User: The surface this binder covers on uracil phosphoribosyltransferase from Eubacteriaceae spans helices, strands and loops, with hydrophobic side chains among charged ones.

The target sequence is: MEAFMANSDDSGKTFILPENVHVIDNPLVTDRLTVLRMTKTGNRKFREIVKEISGFIAYEIGATLPTKTVEIETPLCRTLQKRIDLQQPLAIVPILRAGIGMVSGFTDVYPDVQILNVGVQRDETTHAPIAYYQKFPSDIHRHKCIIIDPMLATGGSIDYTIDLLHRQGCEDIVVAAILTAPEGIARLSDKYPDVPIYCCAVDSHLDEHKYIVPGLGDAGDRIFGTLD

The starting design, a 90-residue minibinder, is: NLVEVIRDYLIVMLDDDDPEKGEKLWERLIKQLLGKDFDEDIEKEAKKIFRKAKKNYKKEGDINKDDLKEVRKFAKKVVKIIEKQKEKNQ

How do they meet?

Advisor: Every structure and binding effect described here is computed, not measured. The binder's first helix lies against target L96, I100 and F224 and forms salt bridges with target R44, R47 and R97. Its second helix reaches target D108, I115, N117 and Y133. The starting design is the current lead, and each variant is built on the lead and compared with it.

User: What happens with L to Y at position 2, R to K at 28 and Y to F at 57?

Advisor: Predicted binding is weaker. Binder F57 still rests on target R44 but lacks the hydroxyl for hydrogen bonding to R44 and R47. Binder K28 loses contact with target I115, and neither loss can be singled out.

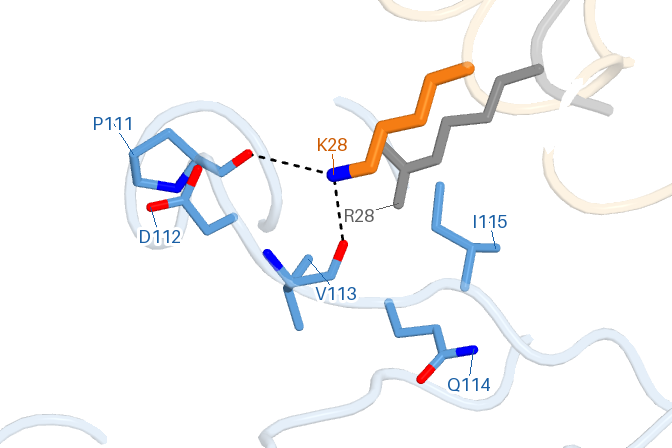
R to K at position 28 near target V113 and I115, with the old side chain gray, the new one orange and target residues blue. The close-ups each come from a single predicted structure, whose polar contacts are dashed; the text follows the consensus of the predictions, so the two can differ.

User: And V to Y at position 12, D to S at 15 and Y to K at 57?

Advisor: This variant is predicted to bind far more weakly. Binder Y12 loses valine's contact with target F224, S15 trades salt bridges with target R44 and R47 for a hydrogen bond to R47, and K57 disengages. Removing an acid and adding a base probably suits those arginines poorly.

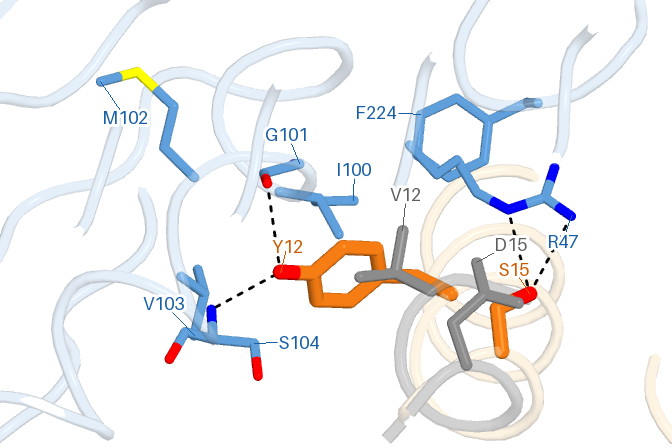
V to Y at position 12 and D to S at 15, with target R47, I100 and F224.

User: What about D to N at position 8, Y to W at 9, L to Q at 29 and Q to M at 32?

Advisor: Weaker binding is predicted. Binder W9 touches more hydrophobic surface, but neither it nor M32 hydrogen-bonds to target N117, and neutral N8 loses the salt bridge to target R97. Extra packing apparently fails to replace these polar contacts.

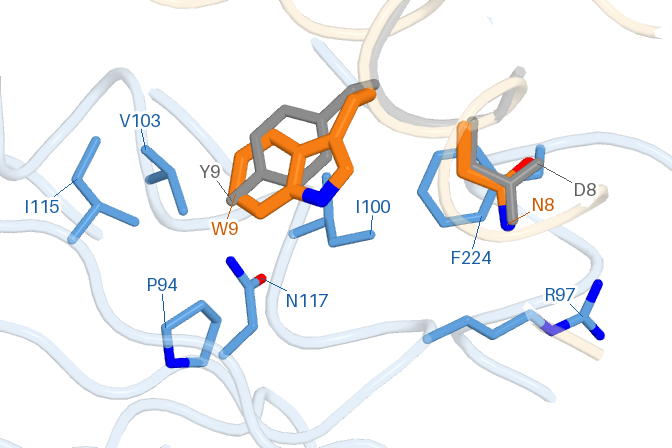
Y to W at position 9 and D to N at 8, with target R97, I100 and N117.

User: How do N to R at position 1, R to Y at 7 and K to Y at 21 fare?

Advisor: They weaken predicted binding. Binder Y21 hydrogen-bonds to target T107 and D108, replacing lysine's salt bridge, while binder I11 leaves target F224. The cause is unclear.

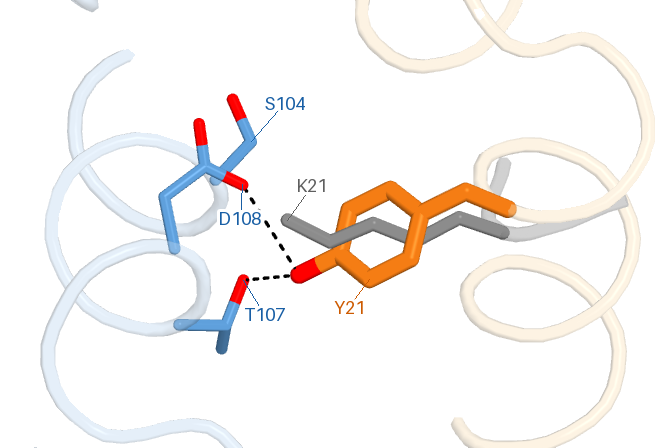
K to Y at position 21, with target S104, T107 and D108.

User: Suppose N to R at position 1 comes with R to K at 7 and D to N at 16?

Advisor: Predicted binding is about the same. Binder R1 reaches target Q121 and Y132. Binder N16 gives up both attraction to target K51 and repulsion from target D108, which may cancel.

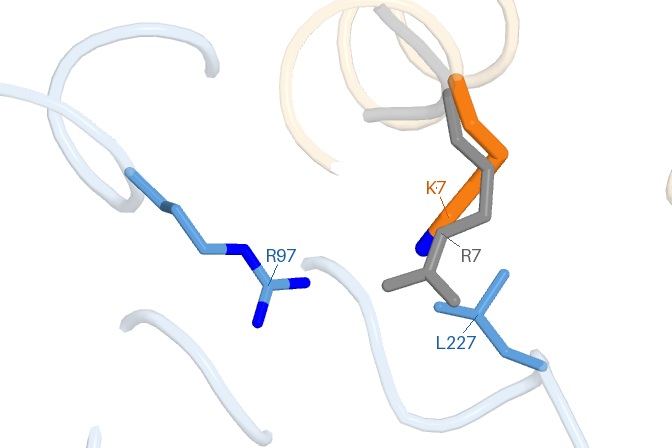
R to K at position 7, with target R97 and L227.

User: What of D to Y at position 8, Y to F at 9 and I to D at 11?

Advisor: Modelled binding weakens. Binder Y8 hydrogen-bonds to target R97 without pairing charges, and F9 cannot hydrogen-bond to target N117. Binder D11 loses packing against target R47 and L227 and sets a charge against hydrophobic F224, probably a poor match.

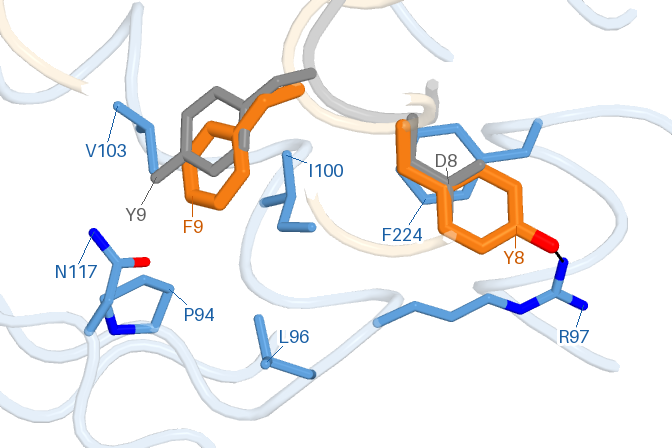
Y to F at position 9 and D to Y at 8, with target R97, N117 and F224.

User: And R to L at position 7, V to L at 12, M to H at 13 and L to K at 25?

Advisor: The prediction is weaker binding. Binder L12 touches target V103 instead of G101 and F224, suggesting that leucine fits valine's niche poorly. The salt bridge from binder D16 to target K51 also disappears.

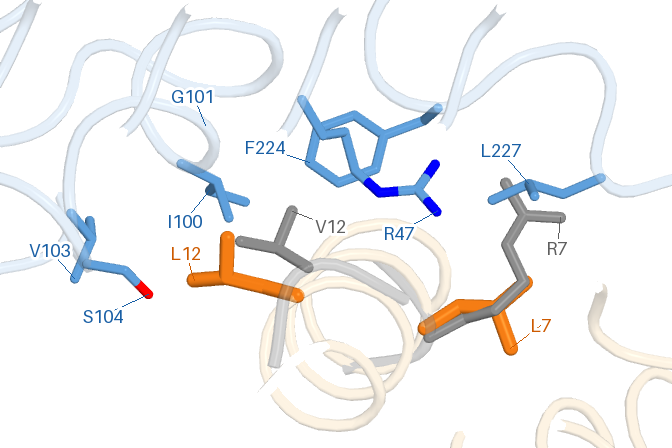
V to L at position 12 and R to L at 7, with target I100, V103 and L227.

User: What follows from Y to S at position 9, I to A at 11, V to I at 12 and L to D at 33?

Advisor: Predicted binding is much weaker. Binder S9 retains only target I100, and A11 only target L227. Although binder I12 reaches target I223, shrinking its neighbours probably hollows out the hydrophobic centre of the interface.

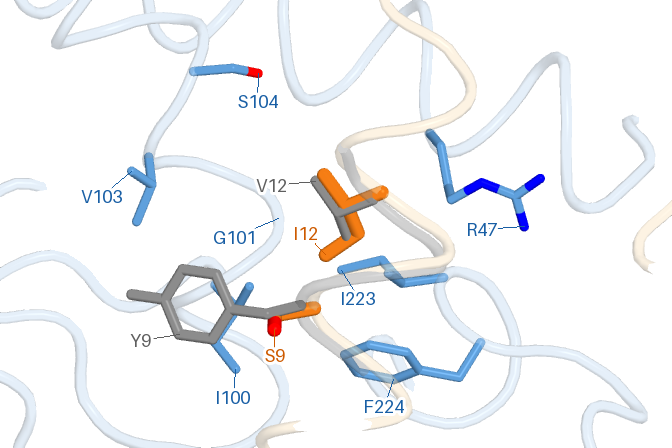
V to I at position 12 and Y to S at 9, with target I100, I223 and F224.

User: How about Y to Q at position 9, K to M at 21 and L to M at 68?

Advisor: Binding is expected to be far weaker. The binder cannot be placed reliably, so its new contacts are unknown. Losing the binder's Y9 ring, which lies against target I100, V103 and N117 in the current lead, plausibly contributes.

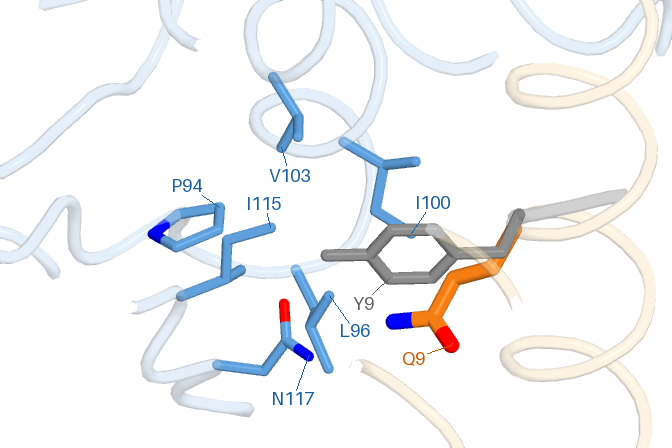
Y to Q at position 9, with target I100, V103 and N117.

User: What do I to F at position 11, K to N at 21 and R to V at 28 do?

Advisor: They leave predicted binding essentially unchanged. Binder F11 preserves isoleucine's packing against target R47, F224 and L227. Binder N21 and V28 only graze target D108 and I115, so the original polar contacts at these positions seem dispensable here.

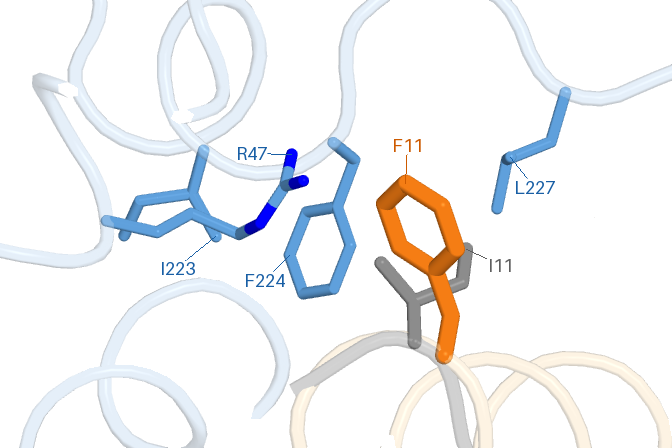
I to F at position 11, with target R47, F224 and L227.

User: And R to P at position 7, Y to F at 9 and L to V at 25?

Advisor: Computed binding is weaker. Binder F9 again loses the hydrogen bond to target N117. Proline removes a like charge near target R97, but may distort the binder's first helix.

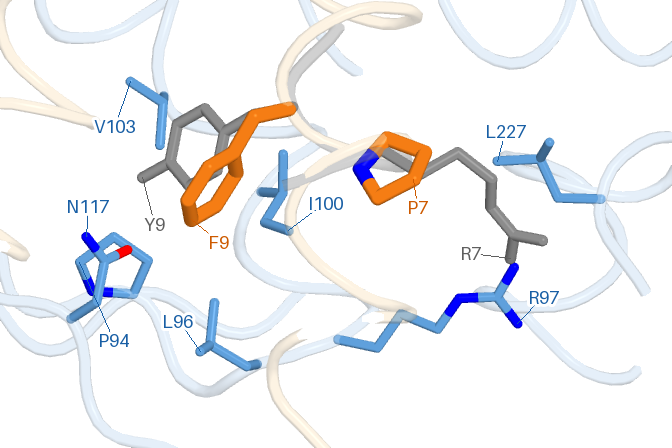
Y to F at position 9 and R to P at 7, with target R97, N117 and L227.

User: What comes of D to I at position 8, D to E at 16 and L to H at 33?

Advisor: These substitutions weaken predicted binding. Binder I8 lies against target R97, I100 and F224 but forms no salt bridge. Binder E16 keeps its partners and H33 adds hydrogen bonds, making the lost charge pair a likely factor.

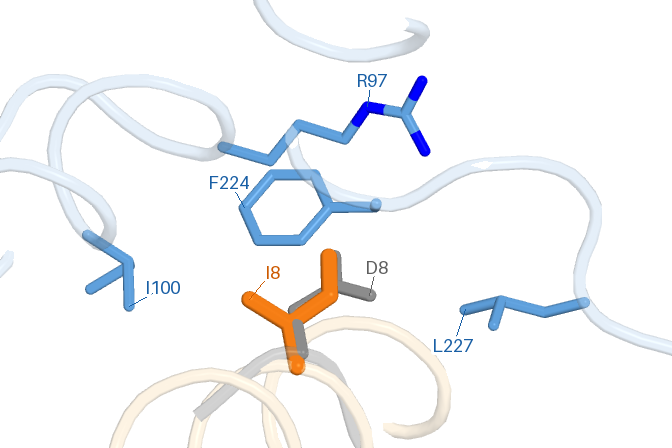
D to I at position 8, with target R97, I100 and F224.

User: What about N to G at position 1, D to E at 16, R to L at 28 and L to T at 29?

Advisor: Little changes in predicted binding, so the starting design remains the current lead. Binder E16 still pairs with target K51 and adds a hydrogen bond to S104, perhaps offsetting binder L28's loss of target V113 and I115.

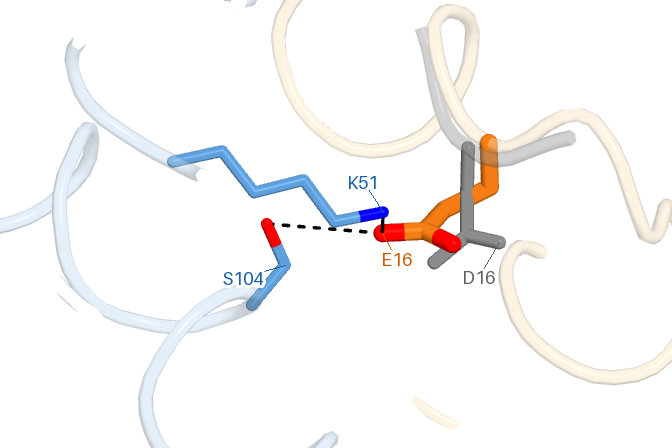
D to E at position 16, with target K51 and S104.

User: And L to F at position 2, V to H at 5 and L to Y at 25?

Advisor: Far weaker binding is predicted. Each ring gains contacts, with binder F2 and H5 reaching target Y132, so the contacts do not readily explain it. Polar histidine may be a poor replacement for valine against target L96.

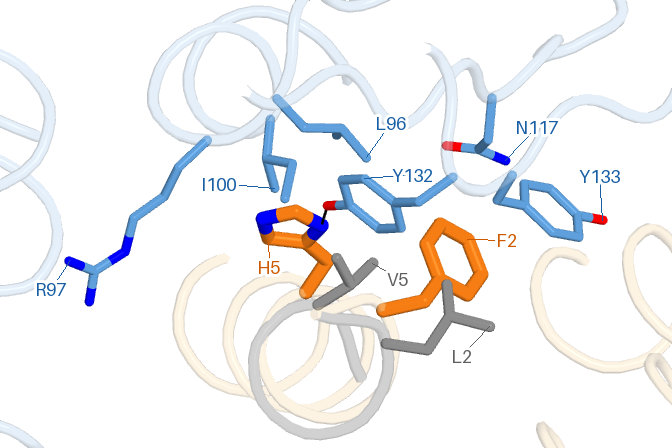
V to H at position 5 and L to F at 2, with target L96, Y132 and Y133.

User: How do N to G at position 1, K to R at 24, L to M at 33 and I to V at 63 fare?

Advisor: Predicted binding is stronger, and this variant becomes the current lead. Binder M33 keeps leucine's contact with target Y133 and adds a backbone hydrogen bond to K135. Elsewhere, binder L2 meets target Y132, Q32 hydrogen-bonds to target Y133, and D62 pairs with target R47. These gains may outweigh the lost links from binder D16 to target K51 and binder Y57 to target R47, though no substitution is tested alone.

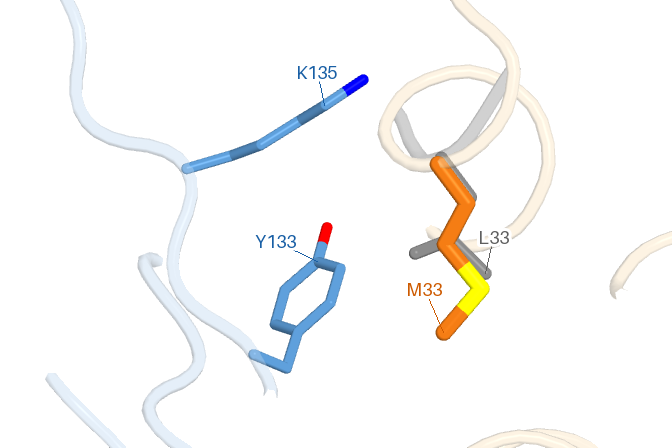
L to M at position 33, with target Y133 and K135.

User: What happens with D to P at position 17, Y to H at 57 and A to G at 75?

Advisor: They strengthen predicted binding and join the current lead. Binder H57 only brushes target R44, where tyrosine packed, while binder D15 packs and pairs with that arginine. The smaller ring may give it room, but that is uncertain. Binder P17 grazes target K51, and G75 makes no lasting contact.

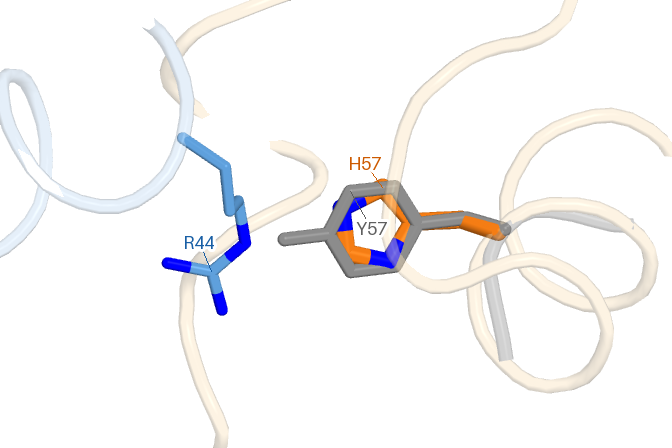
Y to H at position 57, with target R44.

User: Which design is best overall?

Advisor: That latest variant, which also carries the substitutions at positions 1, 24, 33 and 63, is predicted to bind far more strongly than the start, with a confidently modelled interface.

Its sequence is: GLVEVIRDYLIVMLDDPDPEKGERLWERLIKQMLGKDFDEDIEKEAKKIFRKAKKNHKKEGDVNKDDLKEVRKFGKKVVKIIEKQKEKNQ

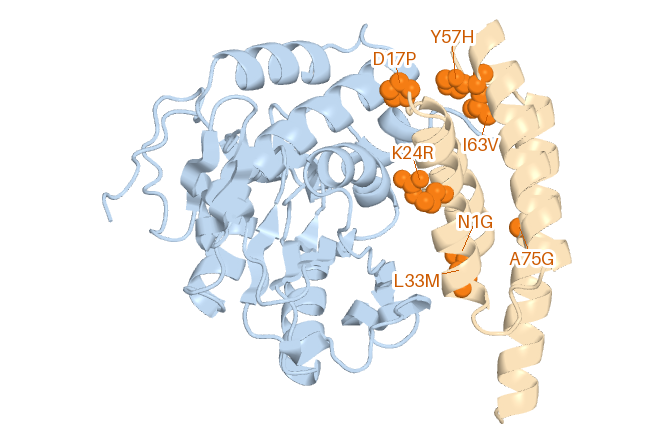
The final complex, with the target pale blue, the binder pale orange and side chains that differ from the start as orange spheres.

User: What does this target want from a binder?

Advisor: The predictions favor preserving the binder's first helix: an acid at 8 for target R97, tyrosine at 9 for target I100 and N117, a sizeable hydrophobe at 11 for target F224 and L227, compact valine at 12 for target G101 and F224, and an acid at 15 for target R44 and R47. Around that centre, they favor binder L2, Q32 and M33 against target Y133, V5 against target L96, and D62 paired with target R47.

Because substitutions come in groups, these preferences are inferences. Binder positions 1, 16 and 28 appear tolerant. The predictions argue against neutralizing 8 or 15, replacing tyrosine at 9, shrinking or charging 11, enlarging 12, putting proline in the first helix, or adding rings together at 2, 5 and 25.